The nanobody (VHH) covered a surface of its target, a DUF192 domain-containing protein from a Candidatus Pacearchaeota archaeon, that consisted mostly of strands near the start of the chain shown. All structures and binding outcomes here were computed, and none was measured.

Target sequence: MVVDFSFKLKNKIITLKVKKLTTIMQQSSGLMFKKKSPSLLFIQKKPVRHSIHSFFCKPFIAIWLLNDKIIDIKLINSNQASIKPKEKFNKLLEIPNNTKEFKEILKFVDDTANI

Starting design: QVQLVESGGGSVQAGGSLRLSCAASGYSISNYFMAWFRQAPGKGDERVAVIDASDGATNYADSVKGRFTISQDNAKNTVYLQMNSLKPEDTALYYCASSRYLGLSSSFENWGQGTQVTVSS

Predicted structure:
């Protein structure tokens, strides 16, 4: 089911359509082998610091949040292993490069990389 | 008791304007996200506009961007929705809602009763 998700980035409110998932991210991203996908929102009950990977994924933006606060934001290119955020998170937003929001949000990644 | 009361709905011809008001009581809106939702017959809820009452940041649904403006008056504890260039597809029951947190639409905590907006062609 696709729903709206909103968060603050650089004093702007951003809203996008997401597919909500509650399964823990393992070694594989939810974007694996997909040409097109909606943005994915992974939700955990407890903060974790699990890694993700991008094998067989097209590029996407990863945003890790703890509650409403952005913990980390990265542009993830294809075929990267063991990508971890700076701190623990309970939400992970994956924005695939086929979405209209990718280009808009990418501007902020260049300003906030490695925060 | 926490309460949100909408007003300003009504009937208008296409191309017209309306201004909705949402008066909050029982709490101060100044630290909340305030939003307008709408529900058309046979459709689910759509969040049309949201404002962070603490700093004035806003976001709009694509369907209303450039036509609707959300604003606030913290001294009156009130949020407004200025609706310009109205179209028949804007016909809906409009709701005000508040939350301490953004995220999913289901995270909104307080809801008003709604005010009907009807746009004739």
């Amino acid at each position: 089911m696709v729903v709206d998700f909103s968060f603050k980035l650089k004093n702007k409110i951003i809203t996008l359509k997401v597919k909500k998932l509650t399964t823990i991210m393992q070694q594989s991203s939810g974007l694996m082998f997909k040409k097109k996908s909606p943005s994915l929102l992974f939700i955990q009950k407890k903060p974790v610091r699990h890694s993700i990977h991008s094998f067989f994924c097209k590029p996407f933006i990863a945003i890790w949040l703890l509650n409403d606060k952005i913990i980390d934001i990265k542009l993830i290119n294809s075929n990267q292993a063991s990508i971890k955020p700076k701190e623990k998170f309970n939400k992970l937003l994956e924005i695939p490069n086929n979405t209209k929001e990718f280009k808009e949000i990418l501007k902020f990644v260049d300003d906030t990389a490695n925060i | 008791q926490v309460q949100l009361v909408e007003s300003g709905g009504g009937s208008v011809q296409a191309g017209g304007s309306l201004r909705l008001s949402c008066a909050a009581s029982g709490y101060s809106i100044s630290n909340y996200f305030m939003a307008w939702f709408r529900q058309a017959p046979g459709k689910g809820d759509e969040r049309v506009a949201v404002i962070d009452a603490s700093d004035g940041a806003t976001n709009y649904a694509d369907s209303v961007k450039g036509r609707f403006t959300i604003s606030q008056d913290n001294a009156k504890n009130t949020v407004y929705l200025q609706m310009n260039s109205l179209k028949p597809e804007d016909t809906a029951l409009y709701y005000c809602a508040s939350s301490r947190y953004l995220g999913l639409s289901s995270s909104f905590e307080n809801w008003g009763q709604g005010t009907q907006v009807t746009v004739s062609s």

In the binder's CDR3, Leu102 nestled among target Ser6, Phe7, Lys8 and Ile13, Gly103 made a backbone-to-backbone hydrogen bond with target Ser6, and Leu104 lay against target Phe5. Target Lys8 formed salt bridges with binder Asp52 and Asp55 and met binder Phe33, while target Ile13 was also covered by binder Phe33, Val50, Ala57 and Asn59. From the binder's framework, Arg47 hydrogen-bonded to target Ser6 and Thr15, and Asp62 paired with target Lys100.

In round 1, the binder bearing Y101N and G103A was predicted to underperform the starting design by a wide margin. Binder Tyr101 had only grazed target Asp68, whereas Gly103 had bonded to the target strand at Ser6. An added methyl group may have crowded that close approach, but the variant could not be placed reliably and neither replacement was tested alone. The start remained the working design.

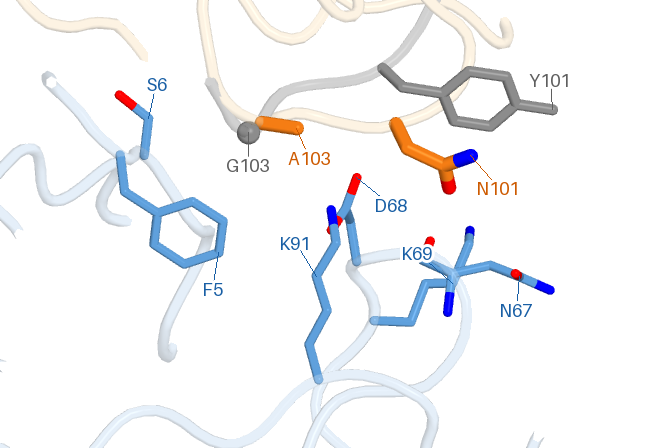
G103A and Y101N near target Ser6 and Asp68, with old side chains in gray, new ones in orange and target residues in blue. Throughout, dashed lines are the polar contacts of just the one model drawn; only those that persist from model to model count as bonds in the text.

In round 2, the F33I, L102F and S106N variant seemed, by prediction, to bind far less strongly than the working design, and it was dropped. Binder Phe33 and Leu102 had both touched target Lys8 and Ile13, while Ser106 had no lasting partner. No dependable binding position emerged. Both contact residues stayed hydrophobic, so their shape may have mattered as well.

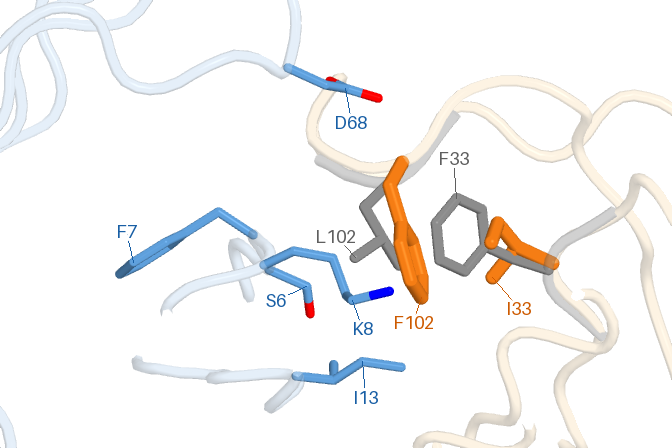
L102F and F33I, overlaid on the earlier design's pose, beside target Ser6, Phe7, Lys8 and Ile13.

Round 3, with F33I, L102V and S106L, was worth a look because it severely impaired predicted binding. The variant had no clear placement and was set aside. Valine is shorter than leucine and branches nearer the backbone, so it may have fallen short of the target patch around Phe7, although the loss of binder Phe33's ring could also have been responsible.

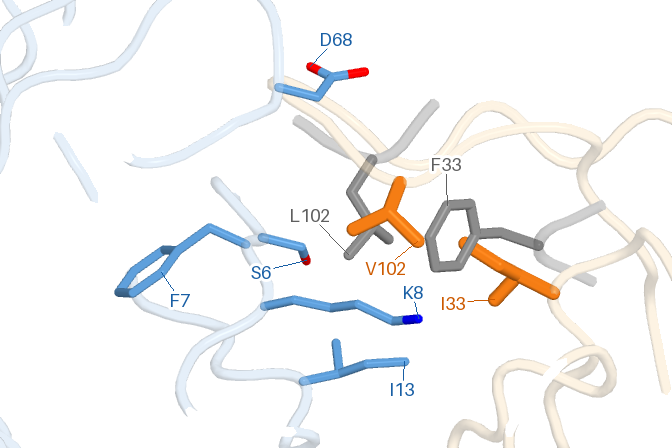
L102V and F33I beside target Ser6, Phe7, Lys8 and Ile13.

In round 4, the I51Y and T58L changes helped predicted binding, and both entered the working design. These CDR2 positions only brushed target Ile13 before and after, so their own contacts did not explain the gain. Elsewhere, binder Arg47 lost its hydrogen bond to target Thr15 but settled against target Asp4, bonding to it through its own backbone. Binder Ser107 also gained a hydrogen bond to target Asp68.

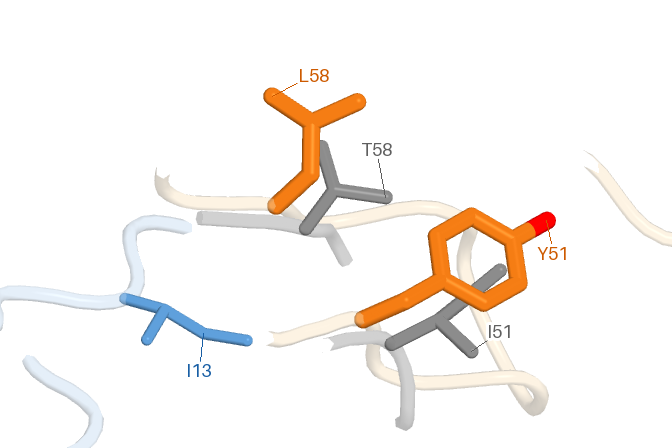
I51Y and T58L near target Ile13.

In round 5, the binder bearing F33R and L102F fell far below the working design in the prediction and was discarded. The model could not settle on a complex. Arginine would have put a positive charge where binder Phe33 had met target Lys8, itself positive, and phenylalanine may have been too broad for the space that binder Leu102 filled.

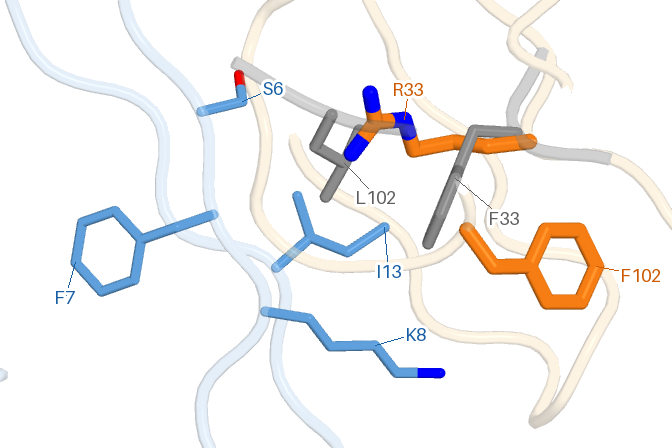
L102F and F33R, overlaid on the earlier design's pose, near target Lys8 and Ile13.

In round 6, the A57Y, L102N and G103T variant appeared in the model to bind much less strongly, and it was not kept. Its position was unresolved, but there were several plausible causes. Tyrosine added bulk where binder Ala57 had met target Ile13, asparagine made the Leu102 contact polar, and threonine put a branched side chain at the backbone link to target Ser6.

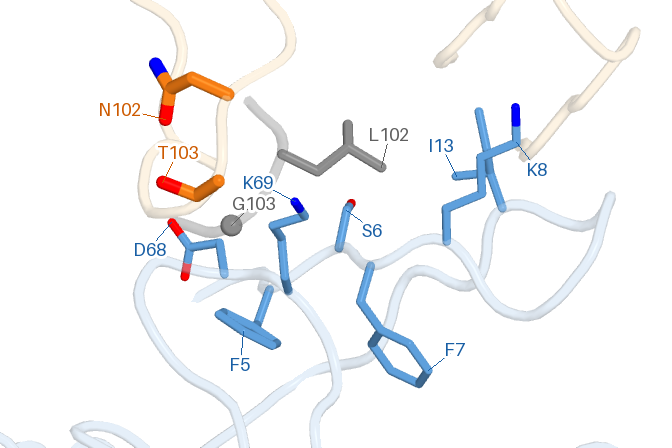
L102N and G103T, overlaid on the earlier design's pose, along target Phe5, Ser6, Phe7 and Lys8.

Round 7, with Y51E and G103N, merited attention because it sharply reduced computed binding, leaving the working design unchanged. Binder Tyr51 had scarcely reached target Ile13, so disruption of the bond between binder Gly103 and target Ser6 was the more direct explanation. Without a trustworthy complex, however, harm from the new glutamate could not be excluded.

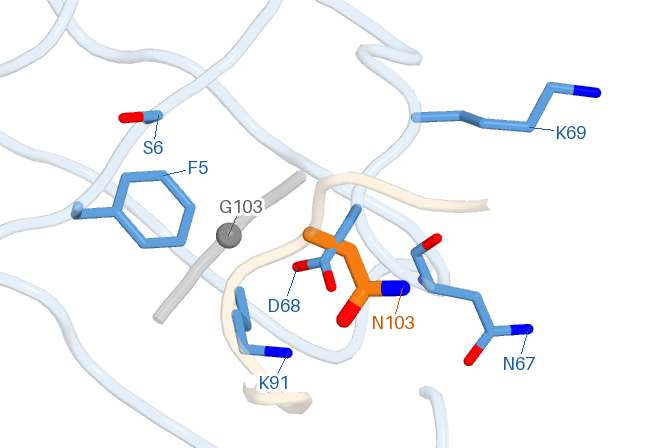
G103N, overlaid on the earlier design's pose, near target Phe5, Ser6 and Asp68.

In round 8, the D52A and A57E changes hurt predicted binding badly and were left behind. Alanine removed binder Asp52's salt bridge to target Lys8, and glutamate brought a charge to where binder Ala57 had rested on the hydrophobic target Ile13. Net charge was preserved, yet no reliable placement was found, suggesting that the location of the acid mattered.

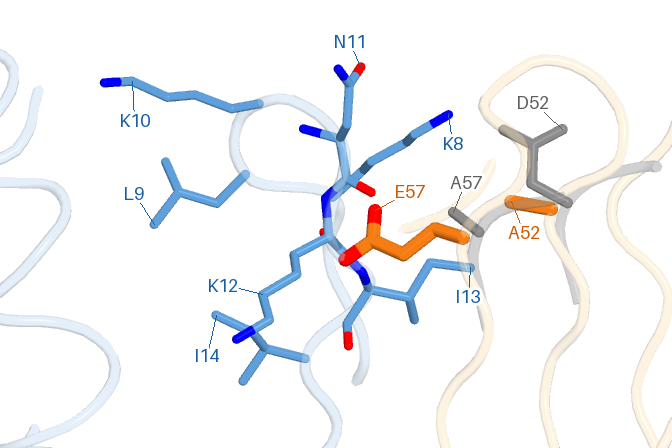
A57E and D52A, overlaid on the earlier design's pose, near target Lys8, Asn11 and Ile13.

In round 9, the binder bearing L58T and L102F greatly underperformed the working design in the calculation and was dropped. Its bound position was uncertain. L58T merely restored the starting residue at the fringe of target Ile13, which made the rigid ring replacing binder Leu102, in the middle of the interface, the likelier cause.

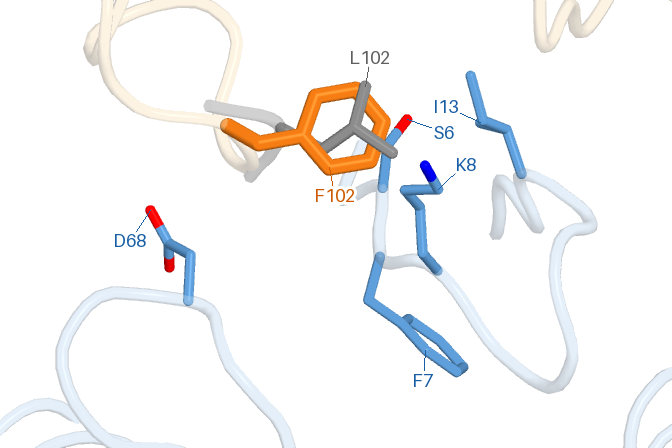
L102F among target Ser6, Phe7, Lys8, Ile13 and Asp68.

In round 10, the L58T, N59S and S107D variant seemed, by prediction, to bind more strongly, and it became the working design. Binder Asp107 formed a salt bridge with target Lys91 in place of serine's hydrogen bond to target Asp68. Binder Ser59 gave up asparagine's bond to the backbone of target Ile13, but still lay against that residue and bonded to target Thr15. Binder Thr58 stayed peripheral. Elsewhere in the binder, Arg47 gained a bond to the backbone of target Asp4, Tyr101 closed onto target Asp68, and Phe33 lost contact with target Ile13. The new charge pair was a plausible source of the gain, though it was not isolated.

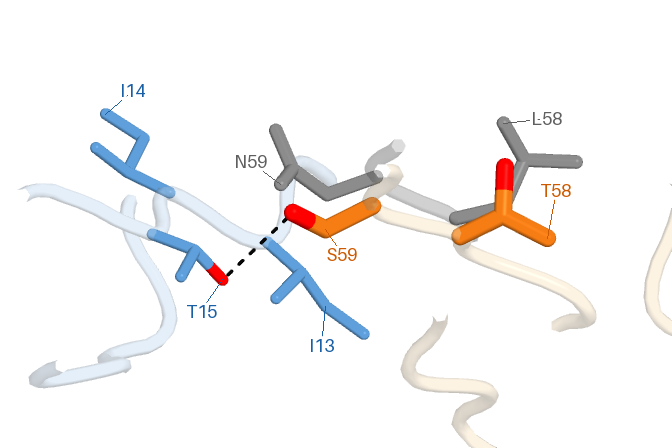
N59S and L58T beside target Ile13, Ile14 and Thr15.

Round 11, with V50S, S59W and G103W, was worth noting because it greatly impaired modelled binding. The variant lacked a credible placement and was discarded. Serine offered target Ile13 less hydrophobic surface than binder Val50 had. One tryptophan removed the hydroxyl that had faced target Thr15, and the other probably could not fit where binder Gly103 had approached target Ser6.

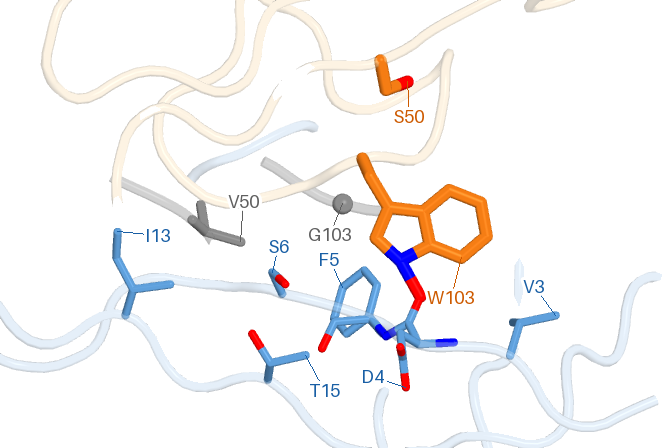
G103W and V50S near target Phe5, Ser6, Ile13 and Thr15.

In round 12, the S59N, L102F and D107N changes were predicted to hurt binding severely, and none was kept. No firm complex emerged. Neutral asparagine could not preserve binder Asp107's salt bridge with target Lys91. Binder Leu102, whose backbone by now also bonded to target Asp68, again gave way to a larger ring. Binder Asn59 had been accommodated earlier and was less suspect.

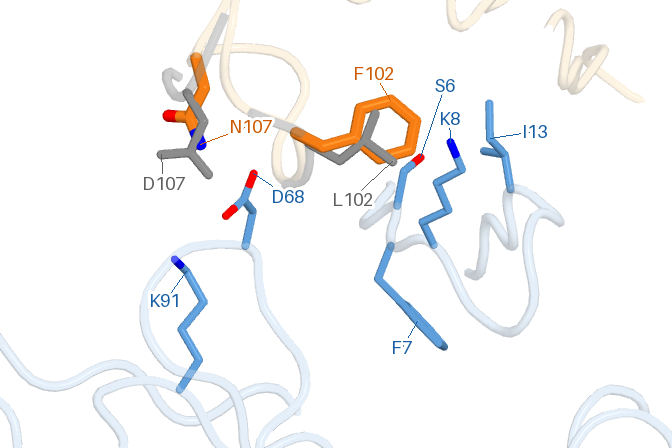
L102F and D107N near target Phe7, Ile13, Asp68 and Lys91.

In round 13, the binder bearing V50L, Y51F and G103V was computed to perform far worse than the working design and was set aside. Binder Leu50 still met target Ile13, but Phe51 and Val103 had no consistent contact. The backbone bond to target Ser6 was gone, and binder Arg47 left target Asp4 to bond with Thr15 again. This supported the idea that a side chain at binder position 103 disturbed pairing with the target strand.

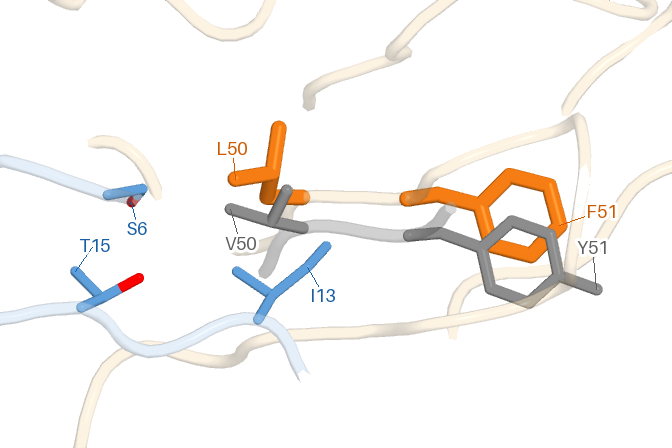
V50L and Y51F near target Ser6, Ile13 and Thr15.

In round 14, the V50S and D52S variant appeared, by prediction, to bind much less strongly, so the working design stood. The variant could not be positioned with confidence. Small polar serines probably substituted poorly for binder Val50's hydrophobic contact with target Ile13, for binder Asp52's charge beside target Lys8, or for both.

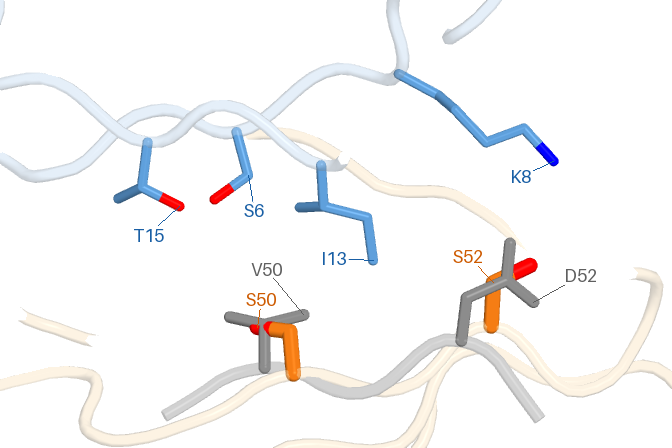
V50S and D52S near target Lys8 and Ile13.

Round 15, with Y101Q and S105K, was worth a look because it improved predicted binding, and both replacements joined the working design. Binder Gln101 lay against target Asp68 as tyrosine had, and binder Lys105, like serine, only skimmed target Asp4. The contacts therefore did not explain the gain. A positive charge near an acidic residue may have helped, but no salt bridge appeared.

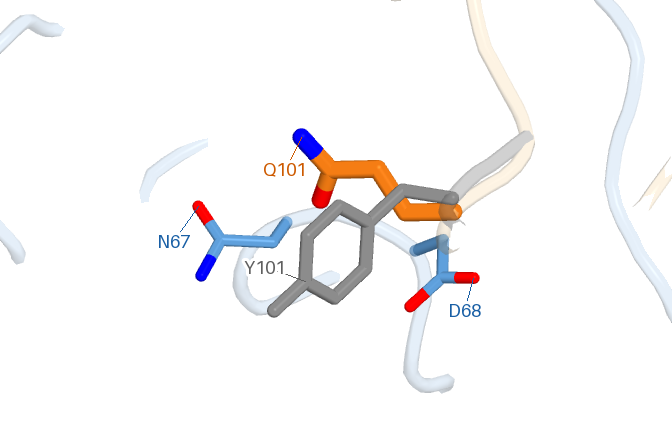
Y101Q beside target Asn67 and Asp68.

In round 16, the S59T, L102F and G103S changes hurt computed binding greatly and were not adopted. Threonine retained a hydroxyl for target Thr15, but the other replacements altered both binder Leu102's fit around target Phe7 and the glycine bonded to target Ser6. These seemed the likelier causes, although the variant had no reliable placement.

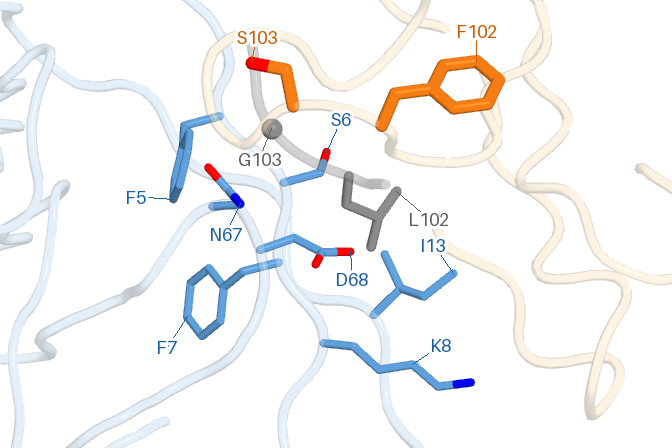
L102F and G103S, overlaid on the earlier design's pose, near target Ser6, Phe7, Lys8 and Asp68.

The best design overall was the one from round 15, which carried I51Y, N59S, Y101Q, S105K and S107D. It was predicted to bind far better than the start, with a confidently modelled interface.

Final design: QVQLVESGGGSVQAGGSLRLSCAASGYSISNYFMAWFRQAPGKGDERVAVYDASDGATSYADSVKGRFTISQDNAKNTVYLQMNSLKPEDTALYYCASSRQLGLKSDFENWGQGTQVTVSS

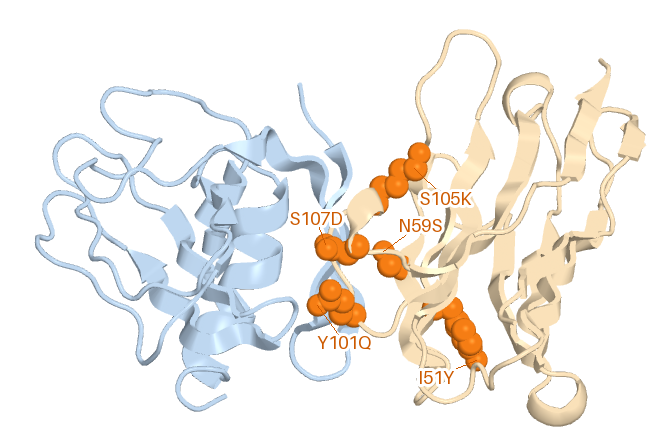
The whole final complex, with the target in pale blue, the binder in pale orange and side chains that differ from the start as orange spheres.

The predictions favored a binder that kept its CDR3 close against the target strand: leucine at 102 among target Ser6, Phe7, Lys8 and Ile13, and glycine at 103 for the backbone bond to Ser6. Binder Leu104, never varied, rested on target Phe5, Lys20 and Leu41. Target Ile13 was suited by compact binder residues (Val50, Ala57 and Ser59), and target Lys8 by binder Phe33, Asp52 and Asp55. Further binder acids, Asp107 and Asp62, met target Lys91 and Lys100 respectively, while binder Arg47 engaged target Asp4 and Ser6. Gains came from grouped replacements around this core, including binder Tyr51, Gln101 and Lys105, whose individual contributions remained unknown.

The predictions disfavored every variant that replaced binder Leu102 or Gly103, as well as those that altered Phe33, Val50, Asp52 or Ala57, though always in combination with other replacements. They pointed to avoiding a side chain at 103, a different shape at 102, added charge or bulk against target Ile13, and the loss of an acid facing a target lysine.